An asparagine that hydrogen-bonds to two binder loops at once marks this site on the target, the antitoxin Xre/MbcA/ParS-like toxin-binding domain-containing protein of Ferrimonas marina. The binder is a 115-residue nanobody.

Target sequence: MGMAQQQAAVGVLERWGLPPAKAAEVSQGVAEGALGREQRAALILQIDSHLADLFENPDNRFGFMAMPNHNPFFEGRSPLSVISSGLDEDLEGVARRIATLAGQGSGLW

Starting nanobody: QVQLQESGGGLVQAGGSLRLSCAASGSISTDVMWTWYRQAPGKQREWVATMVNDRKLSYASSVEGRFTLSRDNAKNTVYLQMNSLKPEDTAVYYCNLLKGRGQYWGQGTQVTVSS

This is the structural model for those sequences.
Amino acid sequence: MGMAQQQAAVGVLERWGLPPAKAAEVSQGVAEGALGREQRAALILQIDSHLADLFENPDNRFGFMAMPNHNPFFEGRSPLSVISSGLDEDLEGVARRIATLAGQGSGLW
Amino acid sequence: QVQLQESGGGLVQAGGSLRLSCAASGSISTDVMWTWYRQAPGKQREWVATMVNDRKLSYASSVEGRFTLSRDNAKNTVYLQMNSLKPEDTAVYYCNLLKGRGQYWGQGTQVTVSS
């Protein structure tokens, strides 16, 4: 149930390039966050799902998150480095931008 | 290993048009992300436009409606059609490609818009 979803999200974070301990840490988020572990896992898996819609090649799908991104929200940071803060607003912000890129929103991504 | 070469820059009067090209070496699928950036002297690099999987296009607000991305798959080339150019568009324009876990940059092409 929630543990399997959290384990899947940790696996995705590792595929994006985080070491195992850091991936577990980022999946849980900071102690002060309002989102629970299940909600954070769902957002991480949602990002991966949108990237799978954008890229058929796994190298592009998983590599996107690790590459510096010079679009306005990212300011040269990789999407992975942004969500590595463990802050809910950073994870939500990345999820929103990737959803917009995948065509689920309008406006600037 | 991919190499990118920009071309099409130059000097143009305000209100004019230019078409930038970015040609990639080797075979490039549509399953990649192309981006144009620009950098004016003394300023940070600025995002201009992005194309993902040959169909998802987005533009910076400063250029939306004036610049158009397109691609010629047979030539492995993306184009940036720049219309209604303004002096503020003066910059070196860089082509960027994300493919797999690689990010590739061209050397840049100068665009100068005179008032």

All structures and outcomes here are computed predictions of the interface, not measurements. Numbering is sequential along each chain, without an antibody scheme. Every edit is made to the binder, on the template, meaning the best design so far.

## Variant 1: position 56

Lysine 56 to arginine alters a CDR2 residue that rests against target Leu54. The variant looks like neither a better nor a worse predicted binder than the template, so lysine stays. Arginine, also long and positively charged, makes the same contact.

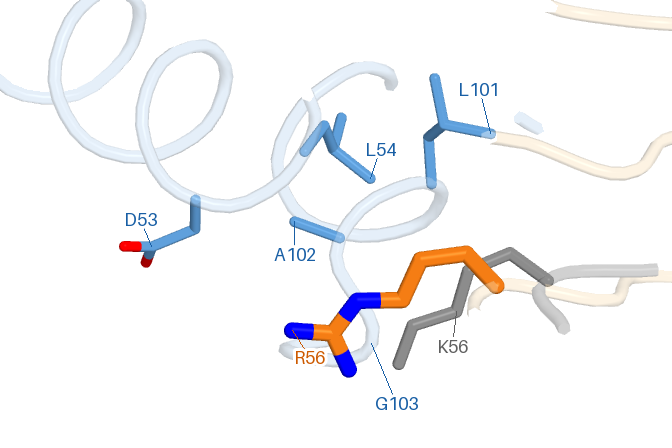
Lysine 56 (gray, old) to arginine (orange, new), with target residues including Leu54, Leu101 and Ala102 in blue. Here and below, any dashes link polar atoms that lie close in one sampled model; only those that persist from model to model count as bonds in the text.

## Variant 2: position 52

Valine 52 to aspartate changes a CDR2 side chain nestled among target Leu54, Phe55 and Leu101. Predicted binding trails far behind that of the template. No reliable binding mode emerges, probably because this hydrophobic patch cannot compensate a carboxylate for losing its surrounding water.

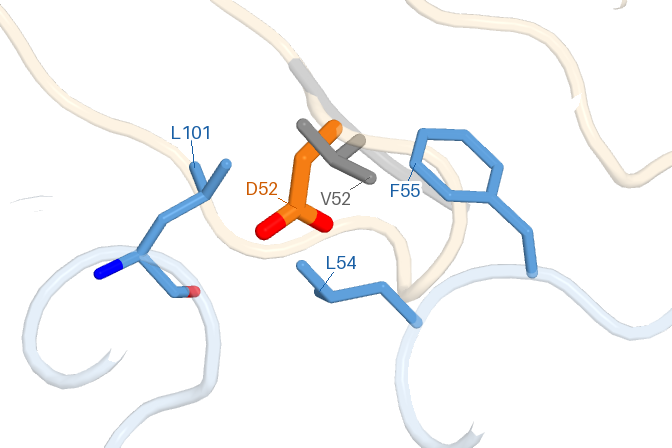
Valine 52 to aspartate, overlaid on the template's pose, with target Leu54, Phe55 and Leu101.

## Variant 3: position 100

Glycine 100 to arginine adds a side chain where the CDR3 backbone hydrogen-bonds to target Asn60. Judged against the template, the edit greatly diminishes predicted binding. The complex becomes uncertain, and this close backbone approach may leave no room for arginine.

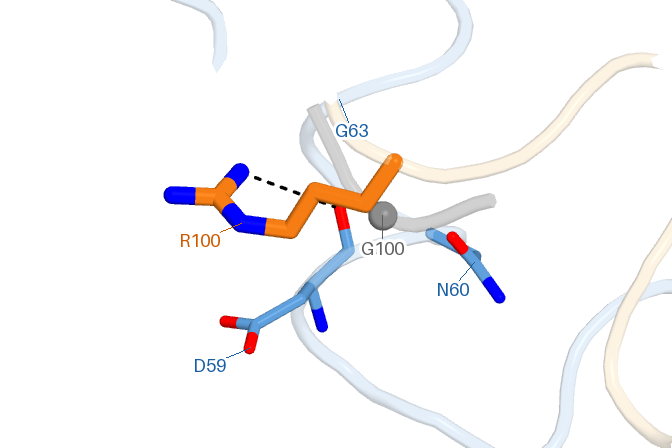
Glycine 100 to arginine, with target Asp59, Asn60 and Gly63.

## Variant 4: position 31

Aspartate 31 to serine shortens a CDR1 residue that touches target Phe55 and Glu56 and hydrogen-bonds to target Asn60 and the Glu56 and Asn57 backbone. The variant looks like a worse predicted binder than the template. Serine keeps only the bonds to Asn60. Binder Met33 and Tyr37 gain contacts with target Leu101 and Asn71, respectively, but these apparently cannot replace aspartate's hold on the loop.

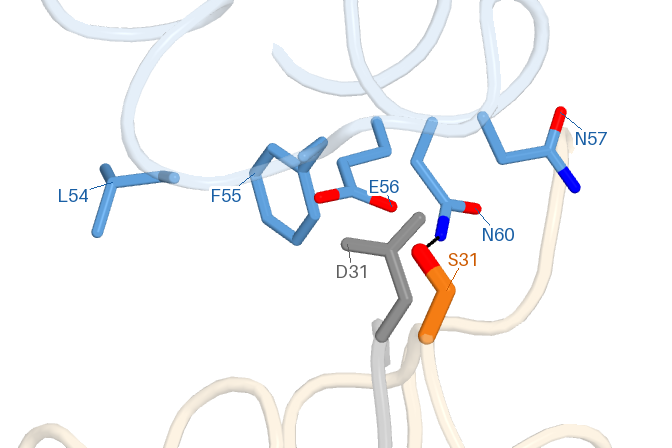
Aspartate 31 to serine, with target Phe55, Glu56, Asn57 and Asn60.

## Variant 5: position 100

Glycine 100 to isoleucine puts a branched side chain beside the backbone bond to target Asn60. Modelled binding falls short of the template's. The binder cannot be placed with confidence, and since isoleucine is uncharged, the difficulty may be bulk or backbone shape.

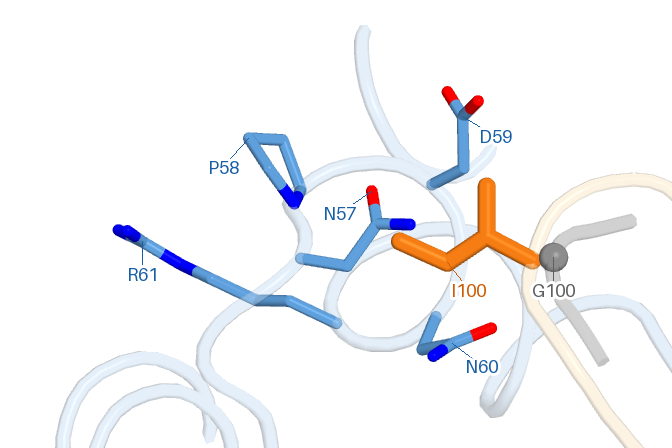
Glycine 100 to isoleucine, overlaid on the template's pose, with target Asn57, Asp59 and Asn60.

## Variant 6: position 100

Glycine 100 to proline stiffens the same backbone opposite target Asn60. Relative to the template, the edit confers much weaker predicted binding. No dependable complex results. Proline restricts backbone angles and lacks an amide hydrogen, either of which could disrupt the loop's fit.

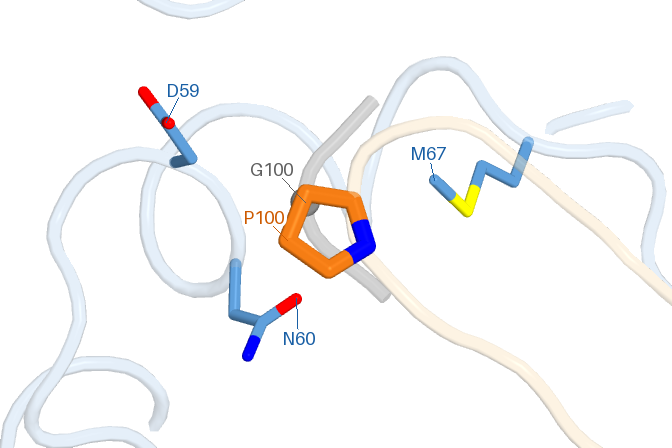
Glycine 100 to proline, with target Asp59, Asn60 and Met67.

## Variant 7: positions 31, 52 and 100

Aspartate 31 to histidine, valine 52 to tryptophan and glycine 100 to histidine replace both partners of target Asn60 and the residue on the target's Leu54 patch. The variant looks like a far poorer predicted binder than the template. Its placement is unresolved. Crowding by the larger rings is plausible, though no single edit can be blamed.

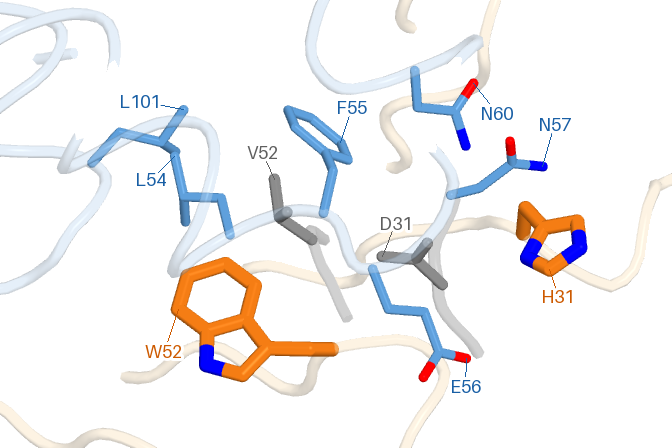
Aspartate 31 to histidine and valine 52 to tryptophan, with target Leu54, Phe55, Asn60 and Leu101.

## Variant 8: position 98

Leucine 98 to aspartate alters a CDR3 residue lying against target Phe64 and Met67. Computed binding falls far below that of the template. The model settles on no clear arrangement, probably because a negative charge is costly beside these nonpolar side chains.

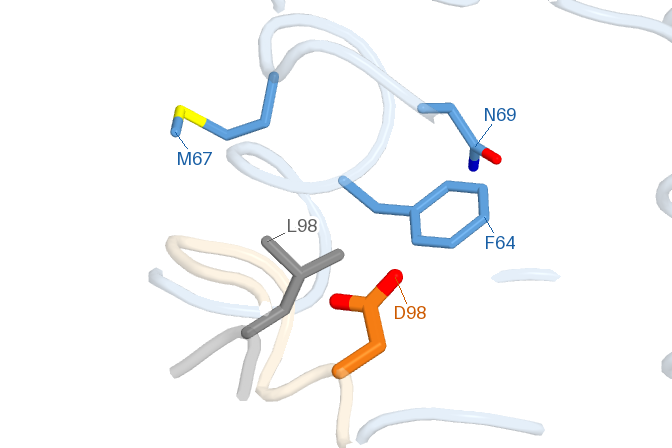
Leucine 98 to aspartate, with target Phe64, Met67 and Asn69.

## Variant 9: position 52

Valine 52 to isoleucine adds one carbon against target Leu54, Phe55 and Leu101. Judged against the template, the edit improves predicted binding, and it is carried forward. Isoleucine meets the same residues and probably fills the patch more fully while retaining valine's branched, nonpolar character.

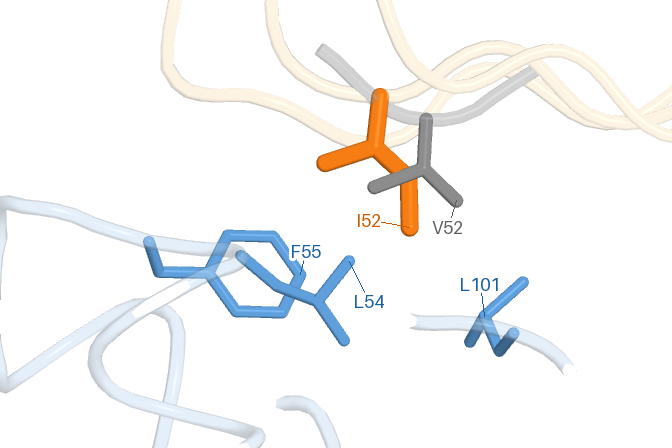
Valine 52 to isoleucine, with target Leu54, Phe55 and Leu101.

## Variant 10: position 101

Arginine 101 to asparagine changes a CDR3 residue that, in this template, forms a salt bridge with target Asp59 and leans on target Phe62. The variant looks like a much worse predicted binder. Asparagine only grazes target Asp59 and Met67, and binder Leu98 loses contact with target Gly63. Lost reach and charge are likely causes.

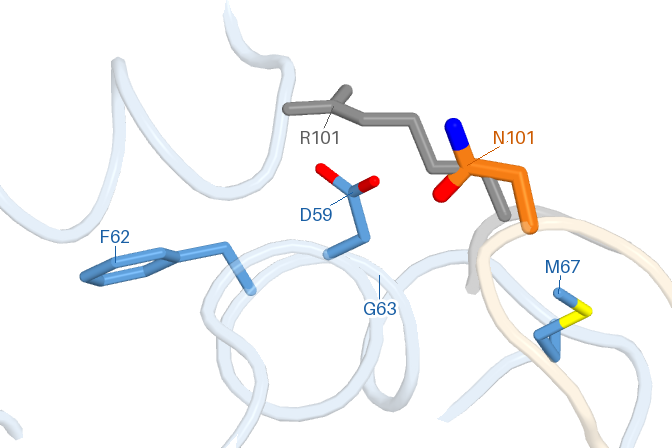
Arginine 101 to asparagine, with target Asp59, Phe62, Gly63 and Met67.

## Variant 11: positions 52, 99 and 102

Isoleucine 52 to methionine, on the hydrophobic patch, accompanies lysine 99 to valine and glycine 102 to phenylalanine, at positions that merely brush target Asn60 and Met67, respectively. Predicted binding lags far behind the template's. With no trustworthy structure, contacts cannot explain the loss or assign it to one edit.

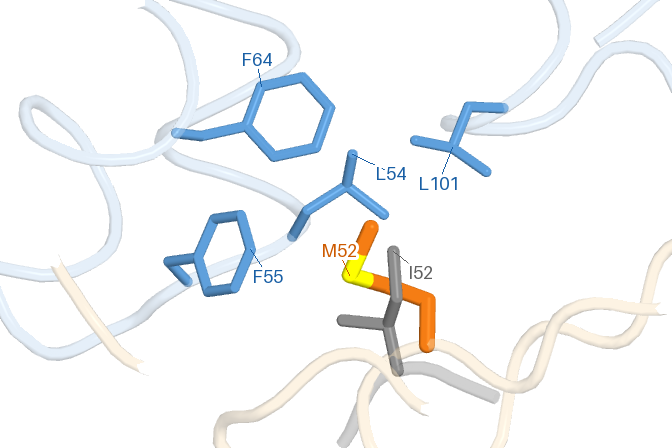
Isoleucine 52 to methionine, with target Leu54, Phe55, Phe64 and Leu101.

## Variant 12: positions 53, 54 and 58

Asparagine 53 to glycine, aspartate 54 to glutamate and serine 58 to methionine all fall in CDR2. The asparagine hydrogen-bonds to the backbone of target Leu54, the aspartate has no stable contact, and the serine skims target Leu101 and Trp109. Compared with the template, the set confers improved predicted binding and is carried forward whole. Binder Gly53 and Glu54 make no lasting contact, whereas Met58 lies against target Thr100, Leu101 and Trp109. Added nonpolar contact may contribute, but the edits are not tested separately.

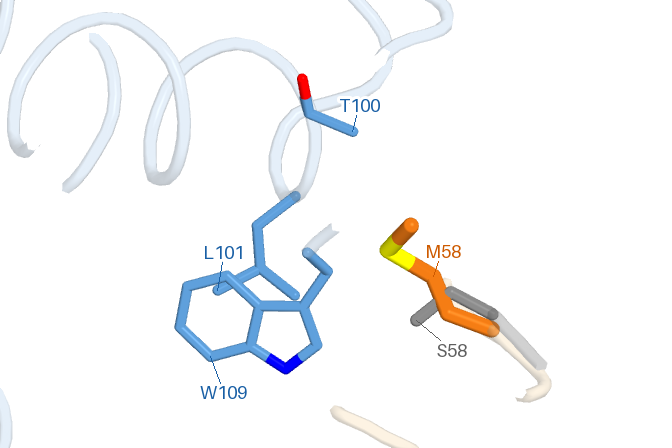
Serine 58 to methionine, with target Thr100, Leu101 and Trp109.

## Variant 13: positions 52, 58 and 98

Isoleucine 52 to lysine, methionine 58 to phenylalanine and leucine 98 to phenylalanine alter contacts around target Phe55, Trp109 and Phe64, respectively. The variant looks far weaker than the template in predicted binding. Lys52 bonds to the target's Leu54 backbone but loses target Leu101, Phe58 retains only Leu101, and Phe98 additionally reaches target Phe55 and Asn60. Charge on the hydrophobic patch or ill-fitting rings may outweigh the new contacts.

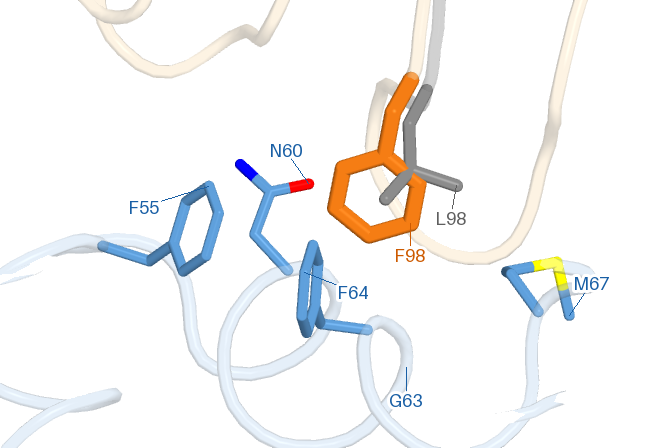
Leucine 98 to phenylalanine, with target Phe55, Asn60, Phe64 and Met67.

## Variant 14: positions 33, 100 and 101

Methionine 33 to leucine changes a CDR1 contact with target Phe55, Phe64 and Trp109, while glycine 100 to lysine and arginine 101 to glutamine change partners of target Asn60 and Phe62. Expected binding trails the template's by a wide margin, and no convincing complex forms. Losing the glycine could suffice, given the earlier variants, so the effect of Leu33 remains unknown.

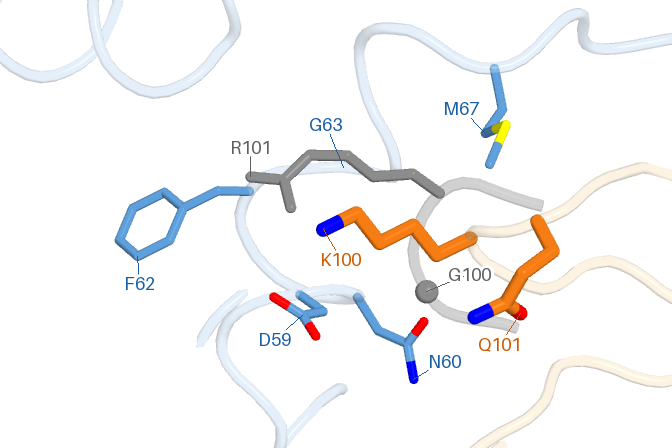
Glycine 100 to lysine and arginine 101 to glutamine, with target Asp59, Asn60 and Phe62.

## Variant 15: position 56

Lysine 56 to arginine recurs, with the lysine now touching target Leu54 and hydrogen-bonding to the backbone of target Ala102. Judged against the template, the edit strengthens predicted binding and is kept. Arginine rests on target Leu101 and bonds to the Thr100 and Leu101 backbone, as suits a group with several hydrogen-bond donors. Since this edit is neutral in variant 1, the intervening CDR2 edits probably enable the fit.

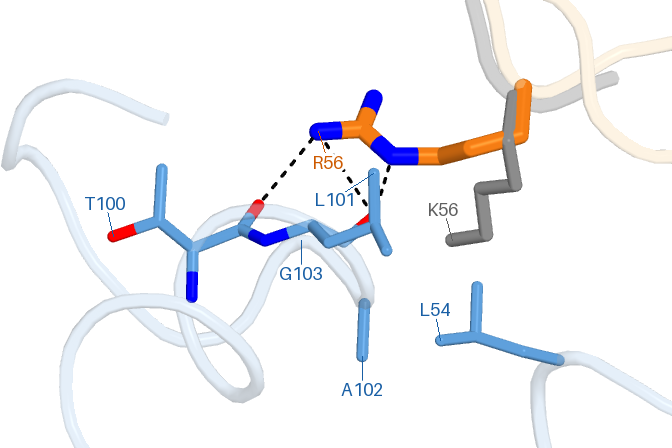
Lysine 56 to arginine, with target Leu54, Thr100, Leu101 and Ala102.

## Variant 16: position 98

Leucine 98 to asparagine places a neutral amide where leucine meets target Gly63, Phe64 and Met67. The variant looks about equal to the template in predicted binding, so leucine stays. Asparagine retains only Met67, and binder Asp31 loses its backbone bond to target Asn60. In possible compensation, binder Arg101 bonds to the backbone of target Arg15 and Trp16, and binder Arg56 reaches target Leu54. The contrast with aspartate suggests that this position tolerates polarity but not negative charge.

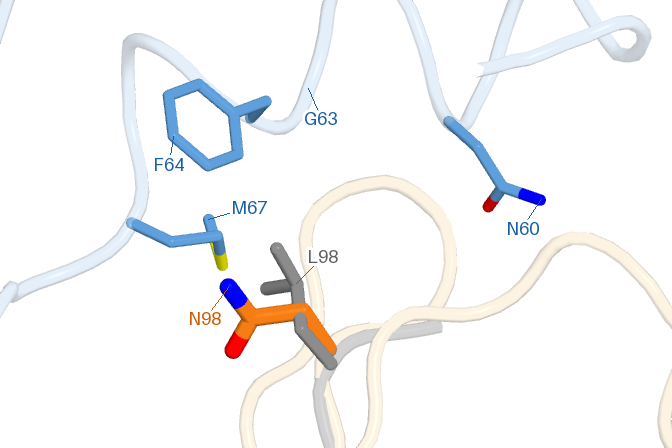
Leucine 98 to asparagine, with target Gly63, Phe64 and Met67.

## Variant 17: positions 98, 101 and 103

Leucine 98 to phenylalanine, arginine 101 to aspartate and glutamine 103 to arginine rework CDR3. The leucine sits on target Phe64 and its neighbours, the arginine loosely borders target residues including Asp59 and Phe62, and the glutamine bonds to the target's Pro68 backbone. Predicted binding drops far below the template's, leaving the geometry uncertain. Repulsion between binder Asp101 and target Asp59 is one possible cause among several.

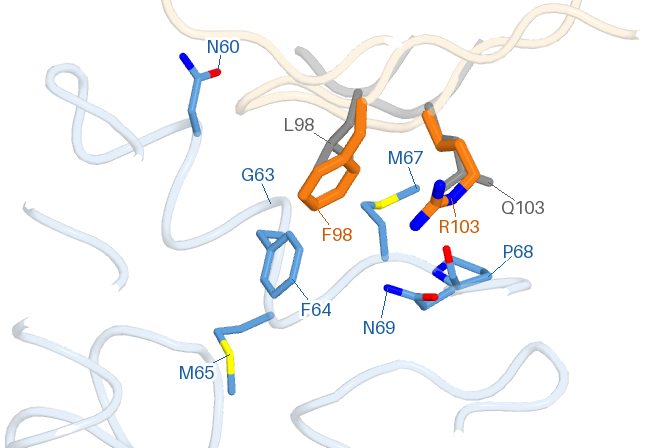
Leucine 98 to phenylalanine and glutamine 103 to arginine, overlaid on the template's pose, with target Phe64, Met67 and Pro68.

## The resulting design

Variant 15 is the best design overall, with predicted binding far better than the start's and a confidently modelled interface. It carries valine 52 to isoleucine, asparagine 53 to glycine, aspartate 54 to glutamate, lysine 56 to arginine and serine 58 to methionine, all in CDR2.

Final nanobody: QVQLQESGGGLVQAGGSLRLSCAASGSISTDVMWTWYRQAPGKQREWVATMIGERRLMYASSVEGRFTLSRDNAKNTVYLQMNSLKPEDTAVYYCNLLKGRGQYWGQGTQVTVSS

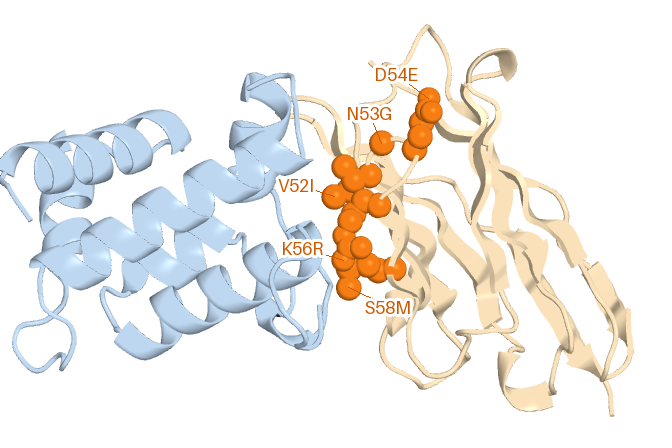
The final complex, with the target pale blue, the binder pale orange and side chains that differ from the start as orange spheres.

The predictions favor nonpolar side chains over target Leu54, Phe55, Phe64, Leu101 and Trp109, supplied here by binder Met33, Ile52, Met58 and Leu98. Around this core they favor hydrogen bonds, notably from binder Asp31 and Gly100 to target Asn60 and, in the edited CDR2, from Arg56 to the target backbone. Arginine is preferred at binder position 101, although its contacts vary between models. Binder Gln103 bonds to target Pro68, and framework Tyr37, Trp47 and Trp105 cover target His70 and Asn71, though none is tested alone.

The predictions disfavor negative charge at binder positions 52 and 98, shortening Asp31 or Arg101, and every tested replacement of Gly100. Overall, they favor a snug aliphatic fit in CDR2, with CDR1 and CDR3 left intact.